Mutating a nanobody against an arabinose operon regulatory protein

The starting design was a 126-residue nanobody set against a largely helical patch of the arabinose operon regulatory protein from Mycoplasmatota, whose sequence here may represent a single domain. All structures and binding changes described are a model's predictions, not experimental observations.

Target: MNIKSHTNKTEQIIQNAVKYINSNYSDLNVSLESVSDYLNISVSYLSMLFSKNQKISFNKYLVKVRMEKAKELLKFTKDKVINISRLVGYNEVYYFSHSFKKYTGVSPKEFRANV

Starting nanobody: QVQLQESGGGLVAAGGSLRLSCAASGNISRIVAVGWYRQAPGKERELVASIFSDGDTDYADSVKGRFTISRDNAKNTVYLAMASLKPEDTAVYYCAAMTPQSEDPDDFDGGQYNYWGQGTQVTVSS

This is the structural model for those sequences.
């Protein structure tokens, strides 16, 4: 039995969604809506498919990508936290810092002090 | 000194709707977030919804799709629109405000809610 070269359409959709997020996380407008429009599928279909195949929600994945990049920037640059928040796709530093603390357990300032 | 006054609580039938209001007064310029907490008898307070000064919102999973938090900056008032209410939504609802400890945004510690209203009762009958 030949291994088919046909890629599972649902696997390809999710691979494209992940690629889009990883390339565009810094755009504050990235959302389930914008990615579903990019992929030309419905929001509810993308949401269901993403959760099934990635084992976490779309929004949780987006936060993960942004926060891991924020950790990198905090560790390897001297940029102010307000600038880092914009670089990783957040509109305002207070919401970013709150979200960062939820994700890591410490504030951005505390994180930087310990790396 | 921030003062918060909740209103809009009451008795409502299951499946019904209610809108809570939280009017803020005093030194409100430093508020970076407003949240709604609830506490049912014998339970701990839980955060239900929050709205940050930039408009970003968060919701507890138990209320997503049913509750909407919003803000009217002209009135310094935050609203919680509650739809499809269930008996398990019965609780005292508290408005809370978060202010930063420092004037420097880079020093923001992620924040805690440090001002609280007196609470308003919501009762959902079956």
């Amino acid at each position: 039995m030949n291994i088919k070269s046909h890629t599972n359409k649902t696997e390809q959709i999710i691979q494209n969604a992940v690629k889009y997020i990883n390339s565009n996380y810094s755009d504050l407008n990235v959302s389930l809506e914008s990615v579903s429009d990019y992929l030309n599928i419905s929001v509810s279909y993308l949401s269901m498919l993403f959760s099934k195949n990635q084992k976490i929600s779309f929004n949780k994945y987006l936060v993960k990508v942004r926060m891991e990049k924020a950790k990198e920037l905090l560790k390897f640059t001297k940029d102010k936290v307000i600038n880092i928040s914009r670089l990783v796709g957040y509109n305002e530093v207070y919401y970013f810092s709150h979200s960062f603390k939820k994700y890591t357990g410490v504030s951005p300032k505390e994180f930087r002090a310990n790396v | 000194q921030v003062q918060l006054q909740e209103s809009g609580g009451g008795l409502v039938a299951a499946g019904g709707s209610l809108r809570l209001s939280c009017a803020a007064s005093g030194n409100i310029s430093r508020i970076v977030a407003v949240g709604w907490y609830r506490q049912a008898p014998g339970k701990e307070r839980e955060l239900v919804a929050s709205i940050f000064s930039d408009g970003d919102t968060d919701y507890a999973d138990s209320v997503k799709g049913r509750f909407t938090i919003s803000r009217d900056n002209a009135k310094n008032t935050v609203y919680l629109a509650m739809a499809s209410l269930k008996p398990e939504d019965t609780a005292v609802y508290y408005c809370a405000a978060m202010t930063p400890q420092s004037e420097d945004p880079d020093d923001f510690d992620g924040g805690q809610y440090n001002y609280w209203g007196q609470g308003t009762q919501v009762t959902v009958s079956s």

Numbering runs sequentially along each chain, without an antibody scheme. The binder's Val32 (CDR1), Phe52 (CDR2), and Pro100, Pro105 and Phe108 (CDR3) gathered around target Tyr94. The rest of CDR2 met target Glu92 and Tyr95, while the acidic stretch of CDR3 reached toward target Lys80, Lys101 and Lys109. Every mutation was made in the binder, on the best design so far, called the baseline.

Round 1. Adding p.Ser53Thr and p.Asp106Ser was predicted to make binding far weaker. In CDR2, Ser53 had hydrogen-bonded to target Glu92. In CDR3, Asp106 had rested against target Lys80 and Val81 and hydrogen-bonded to the Val81 backbone. Branching or shortening these side chains may have spoiled those bonds, but no reliable pose emerged, and the two effects could not be separated.

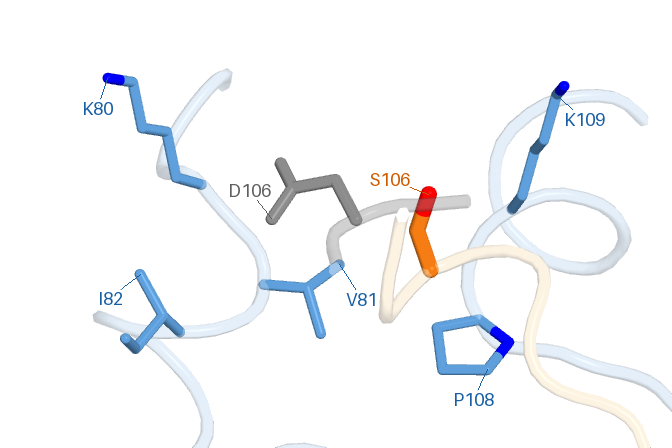
The p.Asp106Ser site near target Lys80 and Val81, with the old side chain gray, the new one orange and target residues blue. In every panel, a dashed line is a polar contact in that particular model; the text follows the consensus of the predictions, so the two can differ.

Round 2. With p.Asp54Trp and p.Asp109Pro present, the modelled hold on the target loosened sharply. Asp54 had touched the similarly charged target Glu92, and the backbone of Asp109 had hydrogen-bonded to target Lys101. Tryptophan's bulk or proline's constraint on CDR3 could have been responsible, though the variant could not be placed with confidence.

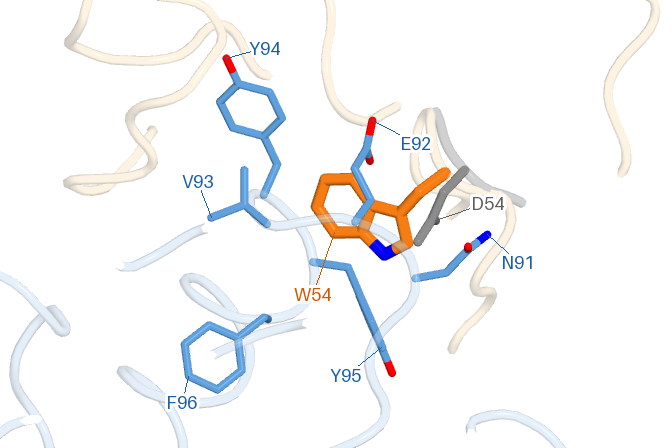
The p.Asp54Trp variant laid onto the earlier pose, near target Glu92, Tyr94 and Tyr95.

Round 3. Binding was examined for p.Gln112Glu, and the predicted result was a gain over the baseline. Neither side chain at this CDR3 position touched the target consistently, so contacts did not explain it. Extra negative charge may have suited the lysine-rich surface from a distance. The mutation was carried forward.

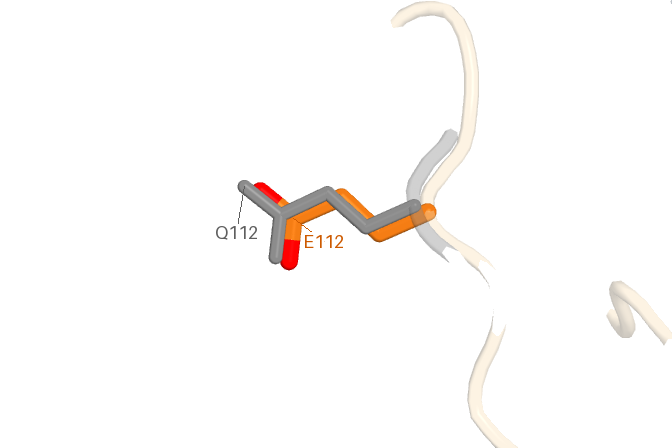
The p.Gln112Glu site, with no target residue close enough to be drawn.

Round 4. Introducing p.Asp107Tyr was expected to weaken binding greatly. Asp107 in CDR3 had formed a salt bridge with target Lys109, which a neutral ring cannot reproduce. Losing that pairing was a plausible cause, although the variant gave no dependable pose.

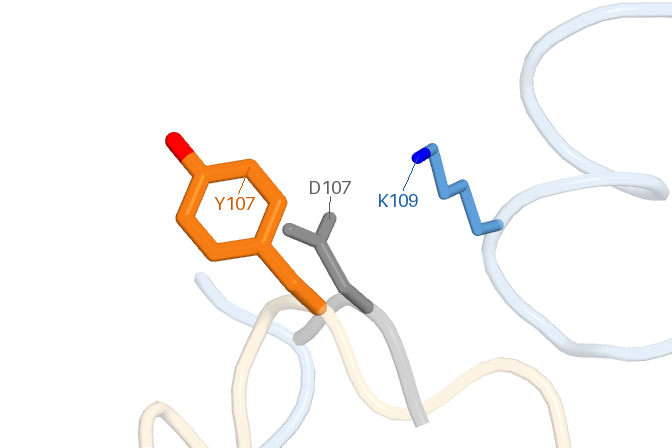
The p.Asp107Tyr site beside target Lys109.

Round 5. Once p.Gly110Ala was in place, the predicted grip became much looser. The backbone of Gly110 in CDR3 had hydrogen-bonded to target His98. With no trustworthy pose for the alanine variant, the cost of so small a change went unexplained.

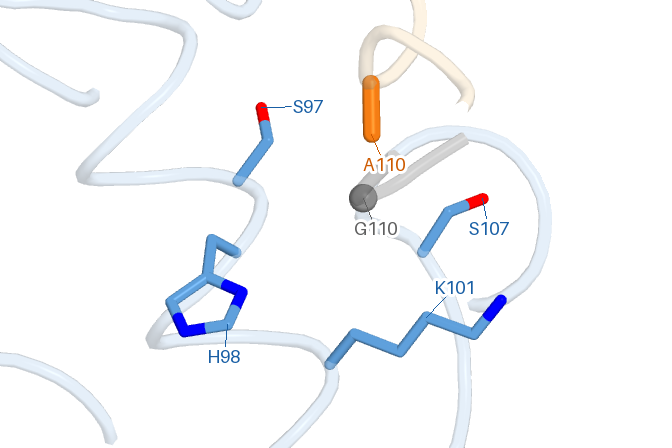
The p.Gly110Ala site near target Ser97, His98, Lys101 and Ser107.

Round 6. For the variant with p.Asp58Trp and p.Phe108Trp, the computed result was a large loss relative to the baseline. Asp58 in CDR2 had hydrogen-bonded to target Tyr95, and Phe108 had lain against target Tyr94 and Ser97. Either tryptophan might have crowded the interface, but the pose was too uncertain to tell.

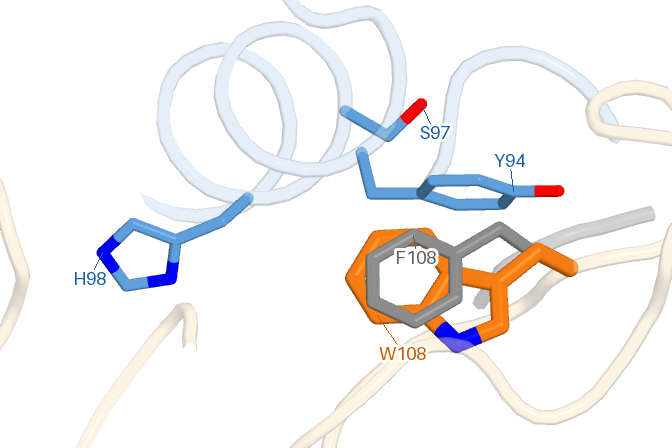
The p.Phe108Trp site beside target Tyr94, Ser97 and His98.

Round 7. Adding p.Asp109Leu was predicted to leave binding about the same. Leucine kept the backbone bond to target Lys101 and added packing against target Lys109 and Glu110. Binder Asp58 gained a hydrogen bond to target His98, while Ser53 and Gly110 lost theirs. These shifts may have cancelled out, and the baseline stayed.

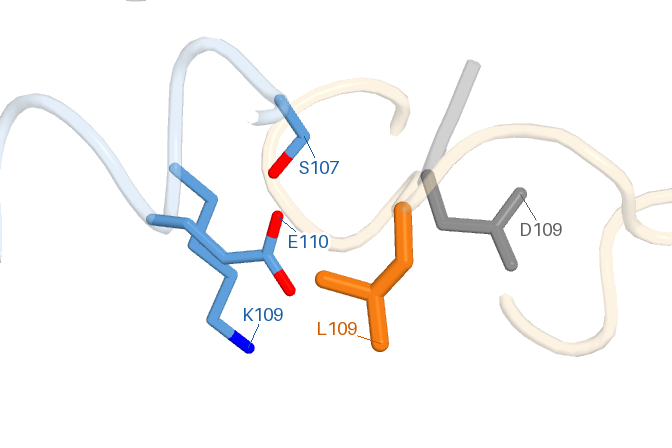
The p.Asp109Leu site near target Ser107, Lys109 and Glu110.

Round 8. With p.Phe52Val present, the modelled hold loosened. Phenylalanine had spanned target Tyr94, Tyr95 and His98, whereas valine reached only the last two. Binder Val32 picked up contacts with those two, but Ser53 and Asp54 lost target Glu92. The larger ring seemed better suited to this aromatic cluster.

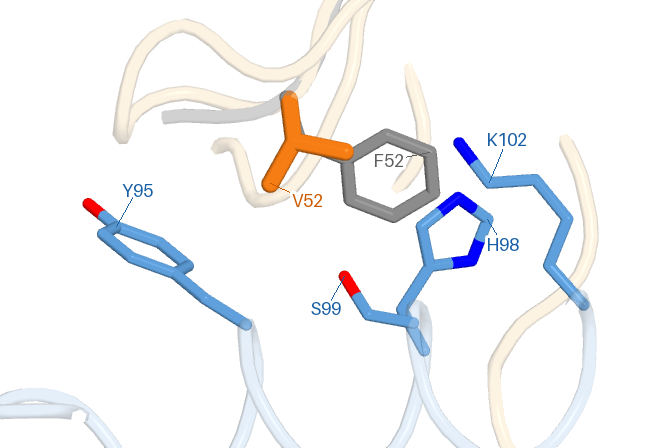
The p.Phe52Val site near target Tyr95 and His98, with the old binder laid onto the new pose.

Round 9. Binding was assessed for p.Asp56Asn, and the prediction was a gain over the baseline. Both side chains at this CDR2 position leaned on target Tyr95, so no new contact accounted for it. A neutral amide may be cheaper to shield from water than a carboxylate. Asn56 joined Glu112 in the baseline.

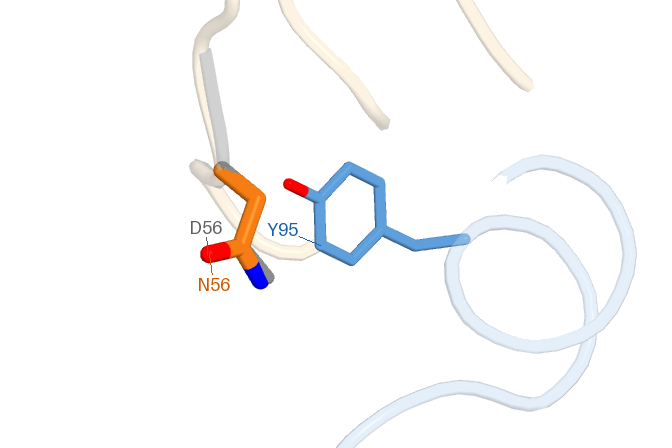
The p.Asp56Asn site against target Tyr95.

Round 10. Introducing p.Val32Met was expected to make binding weaker. Methionine met target Tyr94 as valine had, and binder Asp58 gained a hydrogen bond to target His98 and a salt bridge with target Lys102. The contacts thus offered no explanation, though a longer side chain may have fitted less well.

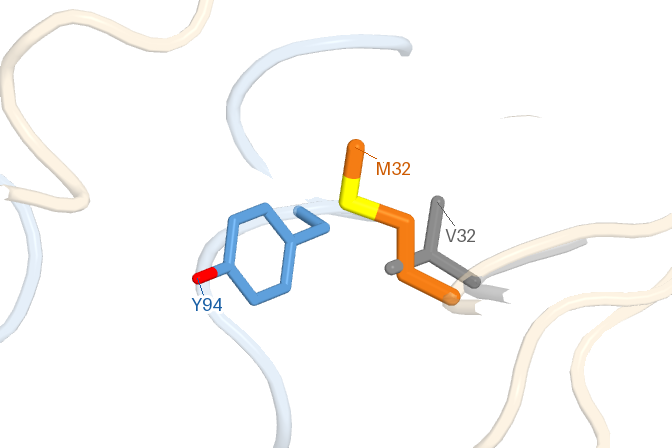
The p.Val32Met site against target Tyr94.

Round 11. When p.Phe108Leu and p.Asp109Tyr were present, the predicted hold slackened. Leu108 kept target Tyr94 but traded Ser97 for Val93, and Tyr109 made no lasting contact. The backbone bonds to target Lys101 and His98 both disappeared, which may have outweighed Asp58 again reaching target His98 and Lys102. Neither mutation could be blamed individually.

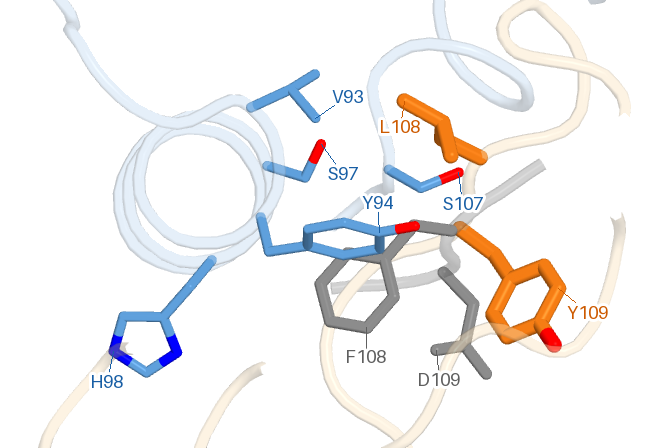
The p.Phe108Leu and p.Asp109Tyr sites near target Val93, Tyr94, Ser97 and His98.

Round 12. For p.Gly110Ile, the computed result was rough parity with the baseline, and the mutation was not kept. Isoleucine replaced the backbone bond to target His98 with packing against target Ser97, Lys101 and Ser107. Binder Asp58 engaged target His98 and Lys102, while Asp106 let go of target Val81. Since isoleucine was tolerated, simple lack of room was an unlikely explanation for the alanine result.

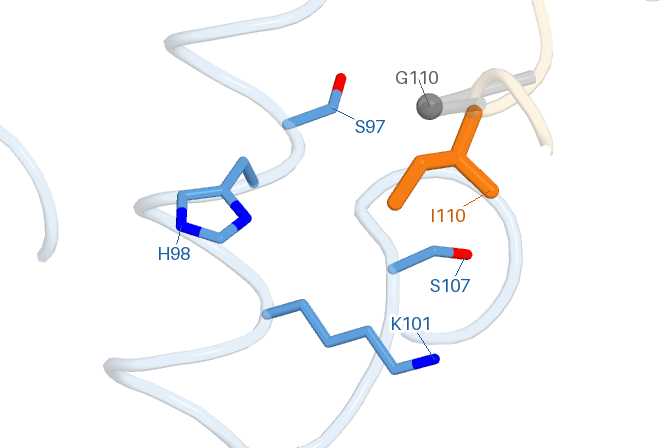
The p.Gly110Ile site near target Ser97, His98, Lys101 and Ser107, with the old binder laid onto the new pose.

Round 13. Adding p.Ser50Pro and p.Gly110His was predicted to make binding tighter. In CDR2, Pro50 just brushed target His98, where serine had made no consistent contact. His110 gave up glycine's backbone bond and only grazed target Tyr94 and Ser97. The pose shifted: binder Met98 settled against target Tyr94, Asp58 bonded to target His98 and Lys102, and Asp106 left target Val81. The close approach of like charges between binder Asp54 and target Glu92 also vanished. The benefit probably came from this overall reseating, and both mutations were carried forward without either earning sole credit.

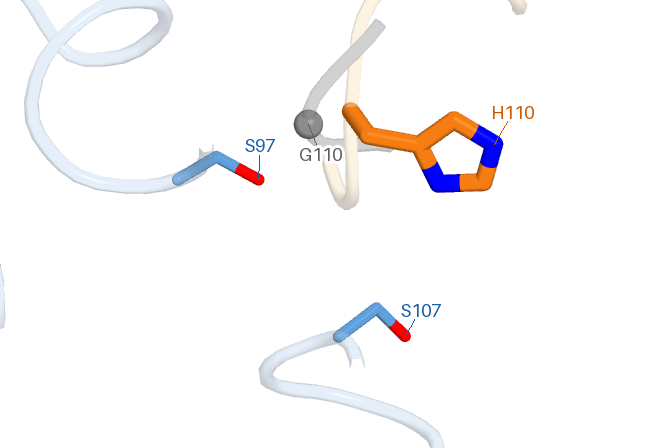
The p.Gly110His site near target Ser97 and Ser107, with the old binder laid onto the new pose.

Round 14. With p.Phe52Leu and p.Phe108Leu present, the modelled hold loosened drastically. Leu52 kept both target tyrosines but lost His98. Phe108 had by now covered target Val81, Val93, Tyr94 and Ser97, whereas Leu108 merely skimmed target Lys109. Binder Ser53 and Pro100 also lost their contacts. Leucines apparently could not stand in for the two rings together.

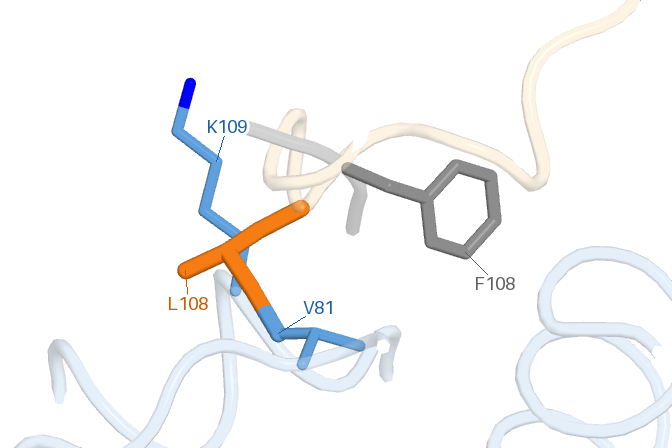
The p.Phe108Leu site near target Val81 and Lys109, with the old binder laid onto the new pose.

Round 15. Binding was examined with p.Gln101Pro and p.His110Gly, and the predicted result was a loss relative to the baseline. CDR3 position 101 had no stable target contact before or after, and the restored glycine made only glancing ones. Binder Met98 lost target Tyr94, and Phe108 lost target Val81 and Val93. This suggested that part of the reseating had been undone, by either mutation or both.

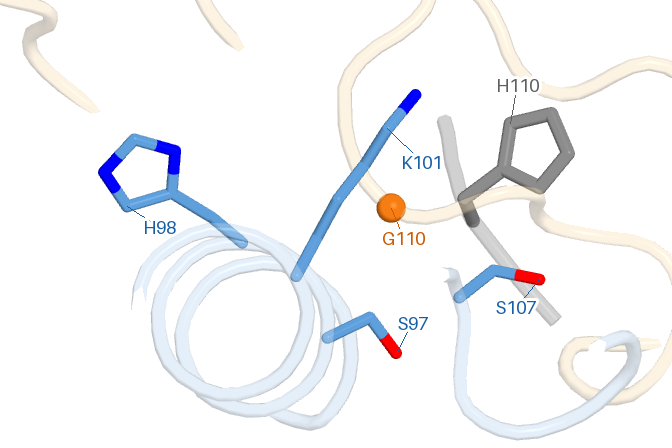
The p.His110Gly site near target Ser97, His98, Lys101 and Ser107.

Round 16. Introducing p.Asp58Gln and p.Asp106Glu was expected to make binding far weaker. Gln58 touched target Tyr95 and hydrogen-bonded to target His98 and Ser99, but gave up the salt bridge with Lys102. Glu106 turned packing against target Lys80 into a salt bridge. The Lys102 pairing may have been the more valuable one, though the mutations were not tried separately.

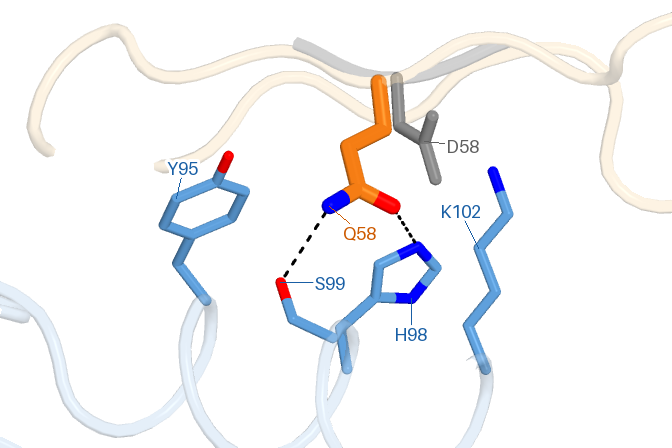
The p.Asp58Gln site near target Tyr95, His98, Ser99 and Lys102.

Round 17. Once p.Val32Leu was in place, the predicted grip loosened. Leucine still met target Tyr94, and the backbone of binder Tyr59 gained a bond to target Lys102. However, binder Ser53, Pro100 and Phe108 lost target Glu92, Tyr94 and Val81, respectively. Like methionine, leucine may have been too large for this spot.

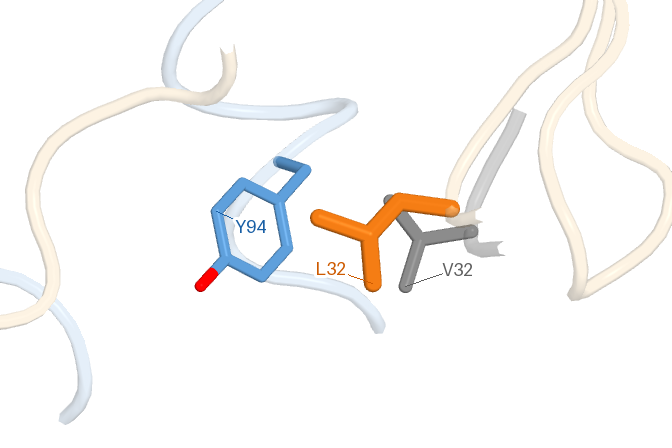
The p.Val32Leu site against target Tyr94.

The best design overall came from round 13 and carried p.Ser50Pro, p.Asp56Asn, p.Gly110His and p.Gln112Glu. Its predicted binding was far better than that of the start, with moderate confidence in the modelled interface.

Final nanobody: QVQLQESGGGLVAAGGSLRLSCAASGNISRIVAVGWYRQAPGKERELVAPIFSDGNTDYADSVKGRFTISRDNAKNTVYLAMASLKPEDTAVYYCAAMTPQSEDPDDFDHGEYNYWGQGTQVTVSS

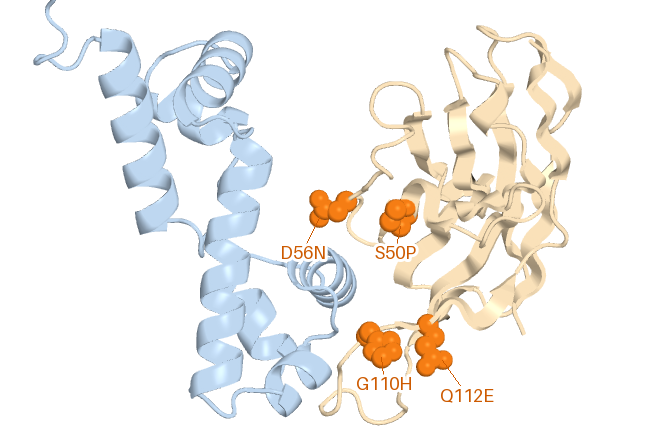
The whole final complex, with the target pale blue, the binder pale orange and side chains that differ from the start shown as orange spheres.

The predictions favored a binder built around target Tyr94, Tyr95 and His98. That meant phenylalanines at binder positions 52 and 108, a compact valine at 32, and Met98 and Pro100 completing the packing on Tyr94. At the edges, they favored a neutral amide at 56 against target Tyr95 and small polar residues: Ser53 facing target Glu92, Asp58 facing target His98 and Lys102, and Asp106 beside target Lys80. The support for those last three came from paired mutations. Acidic residues at binder positions 107 and 112 were also preferred, although neither made a steady contact in the final model, and Pro50 and His110 were supported only as a pair.

The changes to avoid, on these predictions, were shrinking the two phenylalanines, enlarging Val32, and putting tyrosine at 107 or alanine at 110. Bulky aromatics in place of the interface aspartates appeared only in variants that fared worse. A new contact alone was a poor guide, since several variants gained hydrogen bonds or salt bridges and were still predicted to bind more weakly.